# Mutational analysis of a minibinder against an archaeal K Homology domain-containing protein

The target was a K Homology domain-containing protein from Candidatus Altarchaeales.

Target sequence: MLPICNICAKTKVLCASCETKLKNEEISELDVKIAQMMYDFGKGEFGFEKAVDVGDFVVVLTQKEDIGKIIGPGGENLRKMEESVGTHIKIMGASSAEEMIYTLIFPANIVSTSRLYLADGRVIKKITINKNDVDKLKMDLHSIKKIVSNLLHTDVEIVVG

Starting binder sequence: QPPYELEVFVKSKAEVRQFAKDNGFTIVAVEDDPDDPDFAIVIFRDSAGQLYPLNVKKKYLAQ

Predicted complex (target, then binder):
């Protein structure tokens, strides 16, 4: 399933509903661009939930069973998308927010988890990473935080301890 | 070659196999992670021969 309707992806022209999602920032121009390319690959038979640009690369969140179709044999679809987008694209398979955070911070060790109860009634899960593991991260902490806030839609704070 | 690293969580041997089946991958190797003894690296290959490594906790592969 694509974040825009199949007709919009096929015709490259957004309907009123998809235009409204774009204006309300429910989807981004990046999401539209990737959806249109992905429609060309699969005619709507597979898709993605959302993409985020963290500067050095783009992350695309999709269902685990769609990853191979998005990438294409020998990476041909992924390569075409990277050429059009102008940067490297990483494909993330959807799972629980905690499991996805685990893959993002690998190989860092989690020192502790706790819950913070905020005055407005929100509960934030706080995940503390071992201070000595920060240099081992495969991407900088800012990028990890951006992926968590934009793609995972969870009340989690990652800190160093 | 690393531009094809996967960001996927799997928590059992059965999930690793299902992930491979769903994506048209074959599992061609399971190697020890040289930097972390608690982890293994599962190597997938697609129909065109491209390799995709995935880090998995060894305890999940015992299931």
């Amino acid at each position: 399933m694509l974040p825009i309707c199949n007709i919009c992806a096929k015709t490259k022209v957004l309907c009123a509903s998809c235009e409204t999602k774009l204006k309300n920032e429910e989807i981004s121009e990046l999401d539209v661009k990737i959806a249109q390319m992905m429609y060309d690959f699969g005619k709507g038979e597979f898709g993605f939930e959302k993409a985020v640009d963290v500067g050095d690369f783009v992350v695309v969140l999709t269902q685990k069973e769609d990853i191979g179709k998005i990438i294409g044999p020998g990476g041909e679809n992924l390569r075409k998308m990277e050429e059009s987008v102008g940067t490297h694209i990483k494909i993330m398979g959807a799972s629980s927010a905690e499991e996805m955070i685990y893959t993002l911070i690998f190989p860092a060790n989690i020192v502790s988890t706790s819950r913070l109860y905020l005055a407005d009634g929100r509960v934030i899960k706080k995940i503390t990473i071992n201070k000595n593991d920060v240099d081992k991260l495969k991407m900088d902490l800012h990028s990890i935080k951006k992926i968590v806030s934009n793609l995972l839609h969870t009340d989690v704070e990652i800190v160093v301890g | 070659q690393p531009p094809y690293e996967l960001e996927v969580f799997v928590k059992s041997k059965a999930e690793v196999r299902q992930f491979a089946k769903d994506n048209g991958f074959t599992i061609v190797a399971v190697e020890d992670d040289p930097d972390d003894p608690d982890f293994a690296i599962v190597i997938f290959r697609d129909s065109a021969g491209q390799l995709y490594p995935l880090n998995v906790k060894k305890k999940y592969l015992a299931q």

Every structure and every effect on binding described here was computed by a predictive model, and none was measured.

## 1. Glu5Arg and Lys11Arg

Glu5Arg and Lys11Arg, both in the binder's N-terminal loop, gave a predicted gain over the starting design. Glu5 had only grazed target Lys90, and Arg5 found no stable partner, while Arg11 retained the salt bridge to target Glu99. The broader charged group of arginine may have suited that carboxylate, but the mutations were not tested separately. Both entered the template, the running best design on which each step was built.

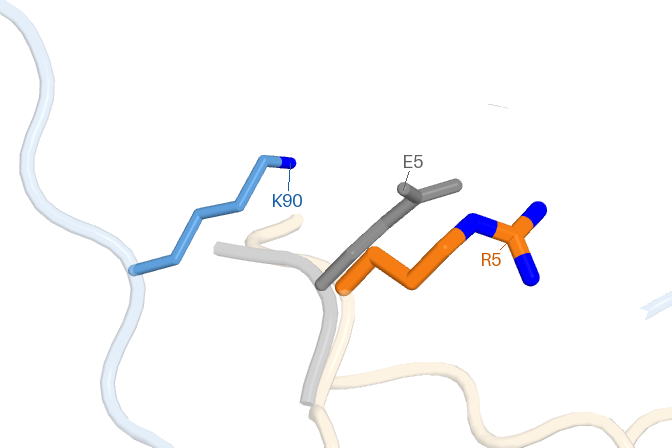
Glu5Arg beside target Lys90, with the old side chain in gray, the new one in orange and the target in blue. Here and below, any dashes link polar atoms that lie close in one sampled model; only those that persist from model to model count as bonds in the text.

## 2. Gln1Ile and Asn23Leu

With Gln1Ile and Asn23Leu, the binder came out far behind the template in the prediction, and could not be placed reliably. Gln1 had scarcely reached target Arg79, whereas Asn23, in the binder's helix, had hydrogen-bonded to the backbone of target Lys64, Ile67 and Gly68. A leucine side chain cannot form such bonds, making it the likelier cause.

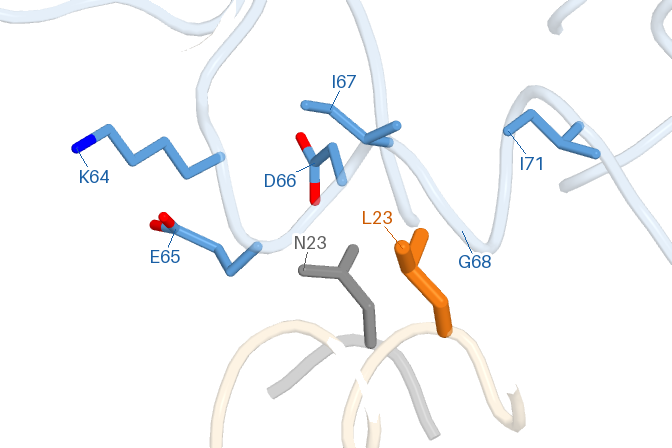
Asn23Leu with target Lys64 to Gly68 and Ile71.

## 3. Glu7Tyr

Glu7Tyr alone was superior to the template by the score. This loop position gave up salt bridges to target Lys90 and Lys138, and instead packed against Lys90 and Met139 as well as Met92. Its backbone now paired with target Ile91 in addition to Gly93. The methionines and the aliphatic stem of lysine apparently suited a ring better than a charge. Tyr7 was carried forward.

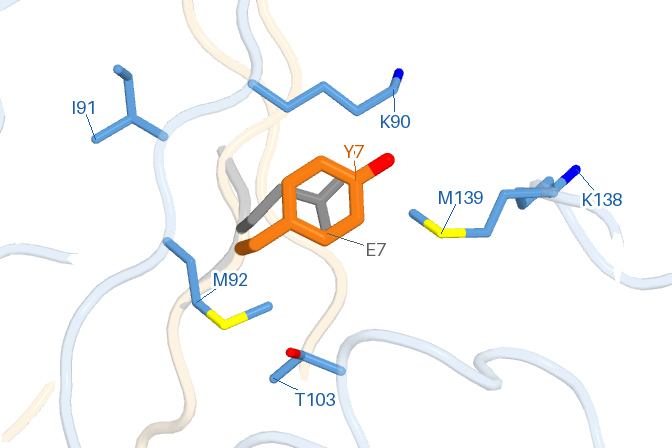
Glu7Tyr among target Lys90, Ile91, Met92, Thr103, Lys138 and Met139.

## 4. Val8Glu and Ala48Ile

A large predicted loss followed Val8Glu and Ala48Ile, and no dependable binding mode emerged. In the template, these two loop residues had rested against target Lys64 and Pro73, respectively. A carboxylate may have been a poor substitute for nonpolar packing, even beside a lysine, or isoleucine may have crowded the proline.

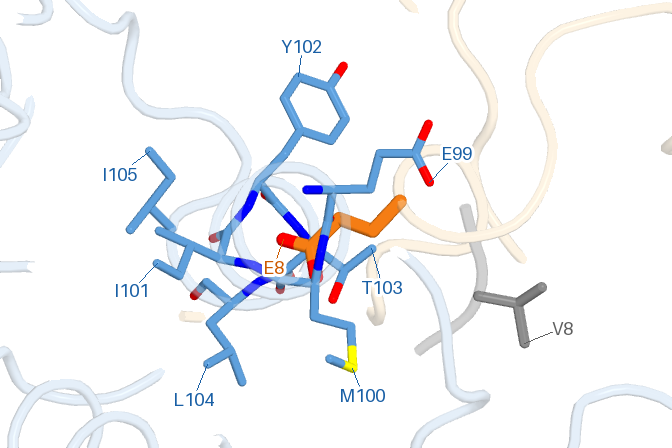
Val8Glu, superimposed on the template's pose, with target Glu99 to Ile105.

## 5. Tyr4Asp and Lys57Tyr

Tyr4Asp with Lys57Tyr came out about level in the prediction. On the binder's third strand, Tyr57 kept the contact with target Tyr102, added Phe106 and Pro107, and hydrogen-bonded to the backbone of Tyr102 and Ala108. Binder Asp4 relinquished target Leu78, but neighboring Arg5 took over that contact and also bonded to target Glu82 and the Ile91 backbone. Gains and losses may have cancelled, and the template was unchanged.

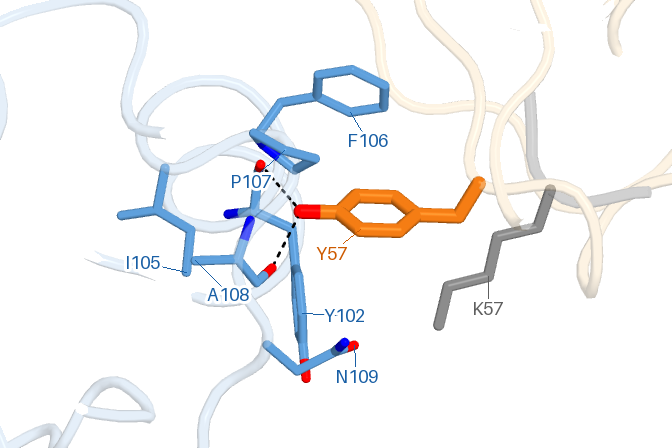
Lys57Tyr beside target Tyr102 and Ile105 to Asn109.

## 6. Leu6Glu

Leu6Glu made the design far less likely to bind, by the model. Leu6, in the N-terminal loop, had only brushed target Ile67, Ile71 and Ile91. Glu6 held no persistent contact, and binder Tyr4 lost its packing against target Leu78. The leucine's light contacts probably understated its role in covering a hydrophobic patch or positioning the loop.

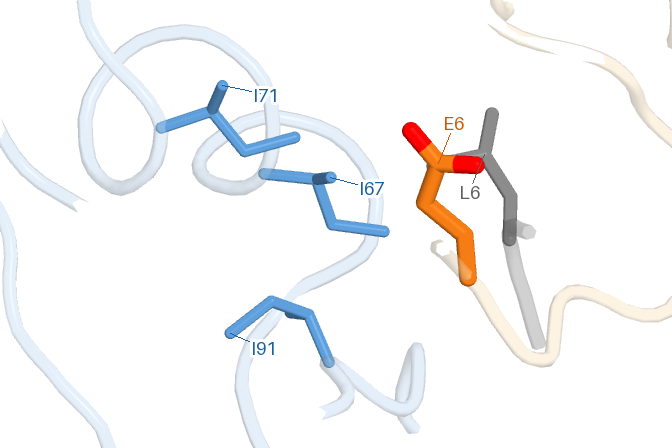
Leu6Glu near target Ile67, Ile71 and Ile91.

## 7. Asn23Tyr and Phe39Leu

The pair Asn23Tyr and Phe39Leu was markedly inferior by the score, leaving the binder's position uncertain. Tyrosine was probably too large to reproduce the bonds from Asn23 to the target's helical backbone. However, the second strand also lost the Phe39 ring that had lain against target Phe106, so either mutation could have been responsible.

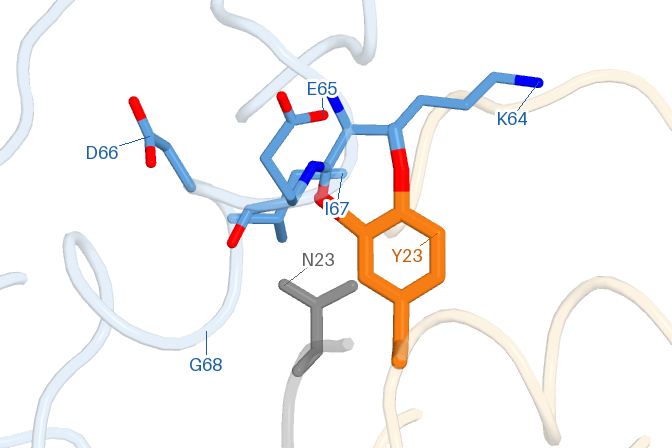
Asn23Tyr with target Lys64 to Gly68.

## 8. Asp46His

Asp46His, on the second strand, produced a large predicted loss. Aspartate had contacted target Pro73 and hydrogen-bonded to the Gly74 backbone. Histidine bonded instead to the backbone of target Gly68 and Gly72 and touched Ile71, while binder Phe25 and Ala48 lost their contacts with target Gly68 and Pro73. The larger side chain seems to have made its new bonds at its neighbors' expense.

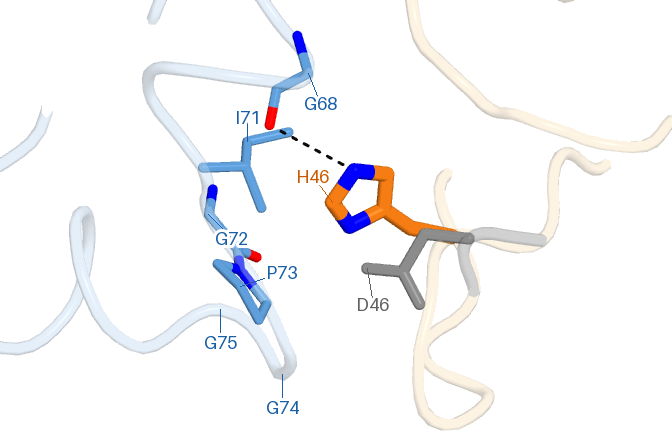
Asp46His beside target Gly68 and Ile71 to Gly75.

## 9. Leu6Arg

The Leu6Arg variant fell far behind in the prediction and yielded no trustworthy complex. Charges of both signs had now fared badly in place of the leucine near target Ile67, Ile71 and Ile91, suggesting that this site needed a nonpolar side chain.

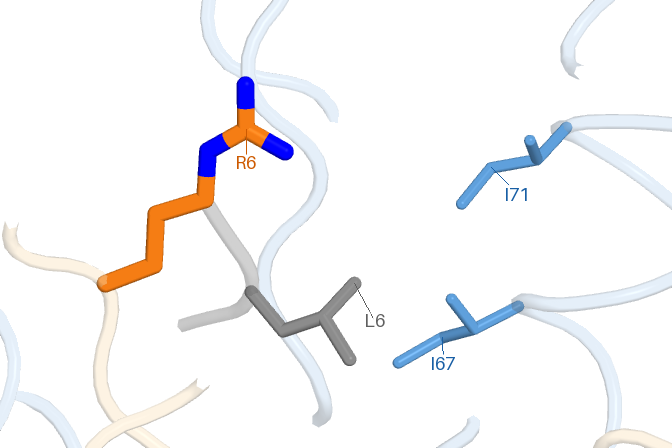
Leu6Arg, overlaid on the template's pose, with target Ile67 and Ile71.

## 10. Phe19Gln

By the model, Phe19Gln left the design much less likely to bind, with no well-defined orientation. Phe19 had projected from the binder's helix onto target Ile67. A smaller, polar amide presumably could not replace that hydrophobic contact.

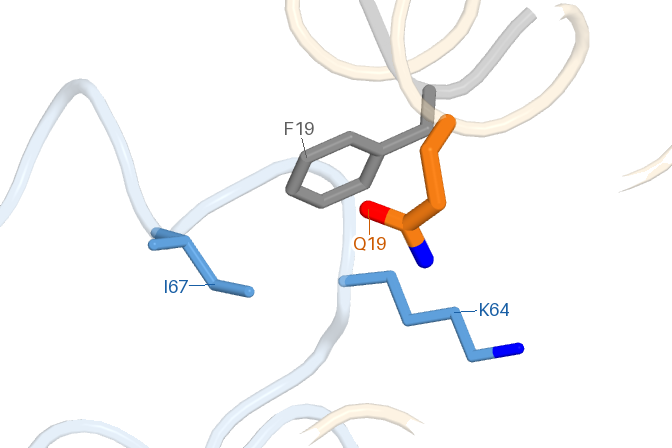
Phe19Gln with target Lys64 and Ile67.

## 11. Phe25Trp and Val28Ile

Phe25Trp and Val28Ile together came out ahead in the prediction. The loop residue Trp25 lay against target Gly68, as phenylalanine had, while position 28 on the first strand had no lasting target contact before or after. Binder Asn23 ceased to touch target Glu65. Glycine leaves a flat patch of helix that a broad indole might cover better, but the contacts did not establish the reason. Both mutations joined the template.

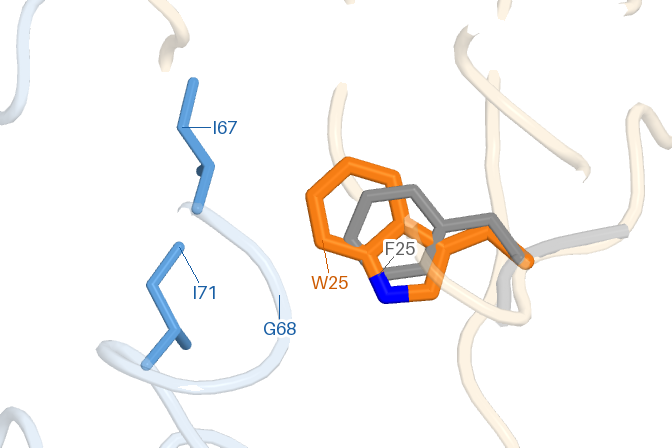
Phe25Trp beside target Ile67, Gly68 and Ile71.

## 12. Val8Asn and Phe19Met

Val8Asn with Phe19Met was far inferior to the new template by the score, and the model could not dock it convincingly. Both original residues had packed against target Lys64, and Phe19 also against Ile67. Added polarity at position 8, loss of the rigid ring at 19, or both may have disrupted this shared patch.

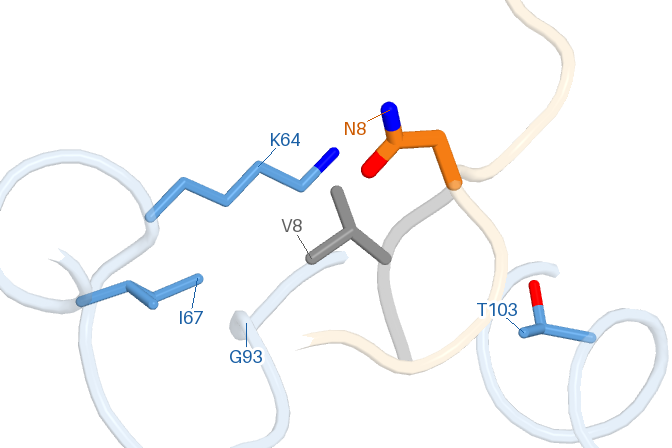
Val8Asn among target Lys64, Ile67, Gly93 and Thr103.

## 13. Tyr7Leu and Asp22Glu

Tyr7Leu and Asp22Glu brought essentially no predicted change and were not retained. Leu7 preserved the packing and backbone pairing of tyrosine and also reached target Val59, suggesting that aromaticity was dispensable. In the binder's helix, Glu22 still touched target Glu65 but brought like charges close. The N-terminal loop rearranged its contacts, with Arg5 replacing Tyr4 against target Leu78 and forming a salt bridge to Glu82.

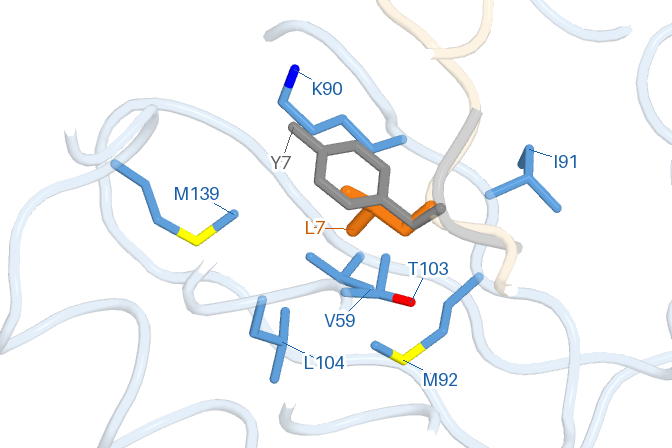
Tyr7Leu among target Val59, Lys90 to Met92, Thr103, Leu104 and Met139.

## 14. Asp22Lys and Trp25Arg

Introducing Asp22Lys and Trp25Arg caused a large predicted loss, without a credible bound arrangement. Lysine could in principle have complemented target Glu65, which Asp22 had touched. Replacing the flat ring over target Gly68 with a flexible cation was therefore the more plausible cause, although this step did not isolate it.

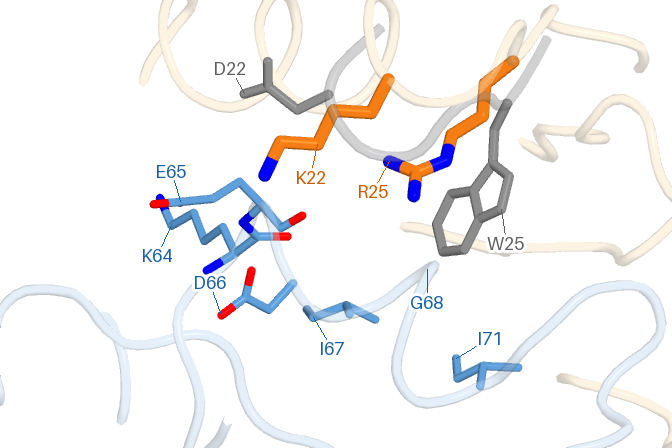
Trp25Arg and Asp22Lys, placed on the template's pose, with target Lys64 to Gly68 and Ile71.

## 15. Gln1Asn and Phe9Pro

Gln1Asn and Phe9Pro put the design far behind in the prediction, with its placement unresolved. Gln1 had been peripheral, but Phe9 had packed against target Glu99, Tyr102 and Thr103 while its backbone hydrogen-bonded to target Lys64. Proline removes the aromatic ring and constrains the backbone, so it probably did most of the damage.

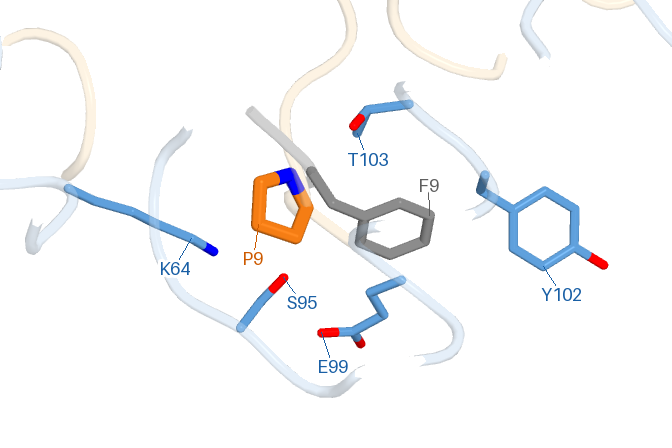
Phe9Pro, superimposed on the template's pose, with target Lys64, Ser95, Glu99, Tyr102 and Thr103.

## 16. Phe9Tyr and Phe19Trp

The variant carrying Phe9Tyr and Phe19Trp was much less likely to bind, by the model. Tyr9 reproduced the phenylalanine's contacts. Trp19 gained a hydrogen bond to the backbone of target Lys64 but lost Ile67, and binder Tyr4 lost target Ile71 and its bonds to Ile89 and Ile91. A new salt bridge from binder Glu15 to target Lys64 did not compensate. The contacts pointed toward a poor fit of Trp19, without clearing Tyr9.

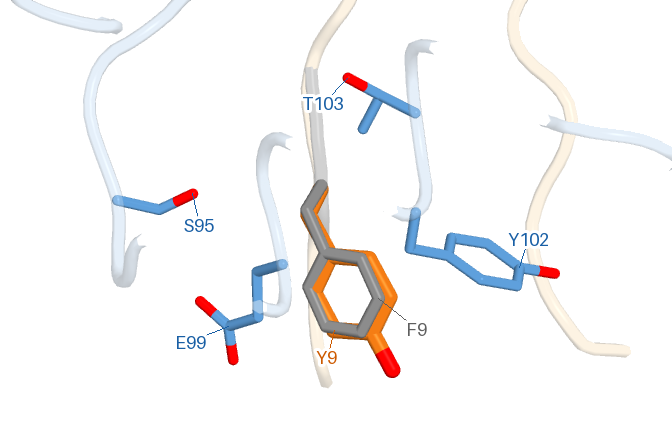
Phe9Tyr beside target Ser95, Glu99, Tyr102 and Thr103.

## 17. Val8Leu and Phe9Asp

Val8Leu and Phe9Asp were together greatly inferior by the score, and gave no reliable complex. Aspartate removed the ring that had met target Tyr102 and Thr103, and would have placed a negative charge near target Glu99. This seems the stronger explanation, although the bulkier Leu8 may also have fitted poorly against target Lys64.

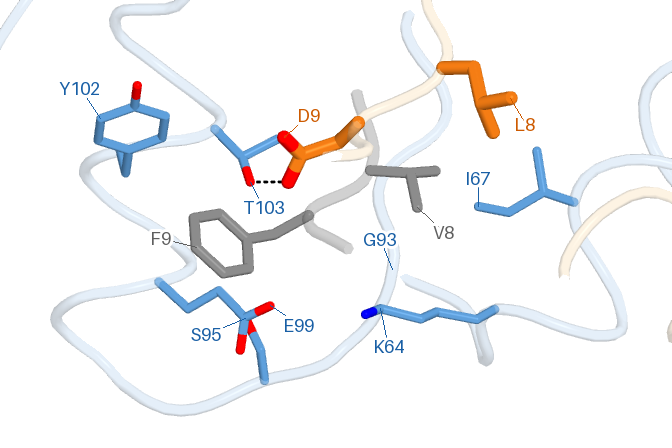
Phe9Asp and Val8Leu with target residues including Lys64, Ile67, Glu99, Tyr102 and Thr103.

## 18. Arg5Ala and Phe19Tyr

A large predicted loss accompanied Arg5Ala and Phe19Tyr. Arg5 had made only glancing contacts, and Ala5 made no stable ones. Tyr19 kept target Lys64 but lost Ile67, while binder Asn23 and Phe39 gained contacts with target Glu65 and Tyr102. Tryptophan had also lost Ile67, suggesting that this site was closely matched to phenylalanine, though a contribution from Ala5 remained possible.

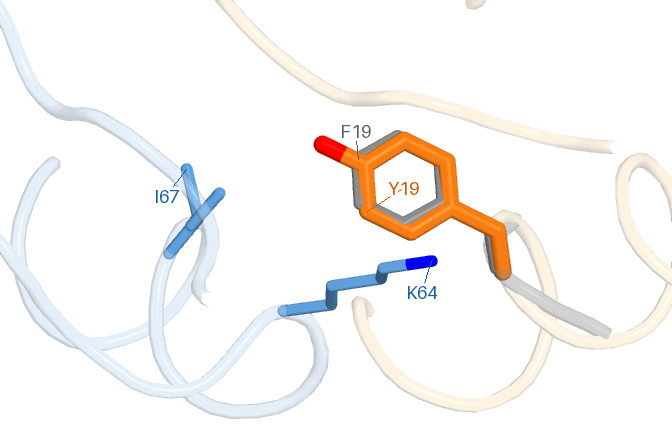
Phe19Tyr with target Lys64 and Ile67.

## 19. Tyr7Leu and Asn55Ile

Tyr7Leu with Asn55Ile was about as likely to bind as the template, by the model, and was not adopted. Leu7 again kept the backbone pairing and reached target Val59, although it lost Thr103. On the third strand, Ile55 retained target Phe106 and added Lys138. As in step 13, binder Arg5 replaced Tyr4 against target Leu78, so contacts appeared to be redistributed without net benefit.

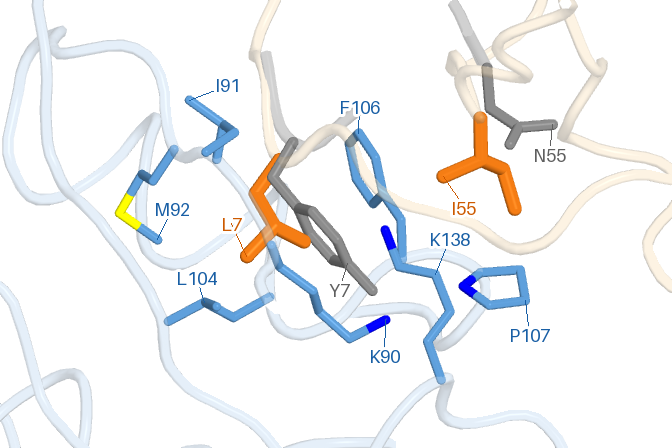
Tyr7Leu and Asn55Ile with target Lys90 to Met92, Leu104, Phe106, Pro107 and Lys138.

## The resulting design and the target's preferences

The best design was the template from step 11, carrying Glu5Arg, Glu7Tyr, Lys11Arg, Phe25Trp and Val28Ile. It came out far ahead of the starting binder in the prediction, and its interface was modelled with confidence.

Final binder sequence: QPPYRLYVFVRSKAEVRQFAKDNGWTIIAVEDDPDDPDFAIVIFRDSAGQLYPLNVKKKYLAQ

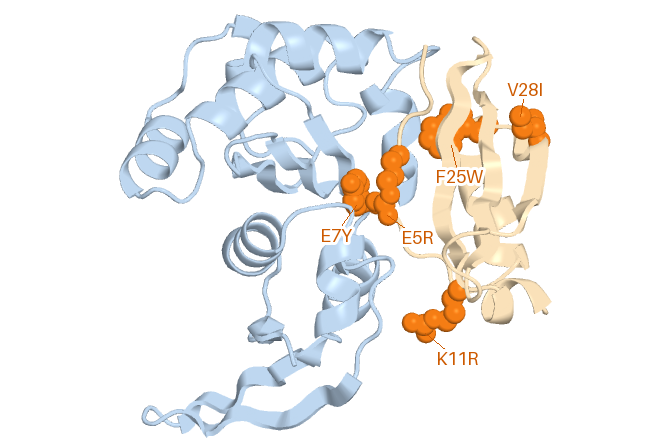
The final complex, with the target in pale blue, the binder in pale orange and the side chains that differ from the start as orange spheres.

The predictions favored a largely hydrophobic N-terminal loop whose backbone paired with the target strand at Ile91 and Gly93. At binder position 7, tyrosine against target Lys90, Met92 and Met139 gave the only gain traced to a single mutation, and leucine appeared comparable in double mutants. The model preferred leucine to either charge at position 6. Paired mutations also supported keeping Val8 against target Lys64 and Phe9 against Tyr102 and Thr103, with a cation at binder position 11 meeting target Glu99.

Along the target helix bearing Ile67 and Gly68, the predictions favored phenylalanine at binder position 19, a small hydrogen-bonding amide at 23 and a broad aromatic ring at 25, although positions 23 and 25 were only altered alongside others. Compact Asp46 suited the adjoining glycine-rich target loop better than histidine did.

The predictions disfavored charged or polar replacements for the binder's nonpolar contacts, proline at position 9, and even closely related aromatics at 19. Variants that extended the contacts of binder positions 55 and 57 brought no net predicted gain, so preserving the central packing and the hydrogen bonds to the target backbone appeared to matter more than enlarging the interface.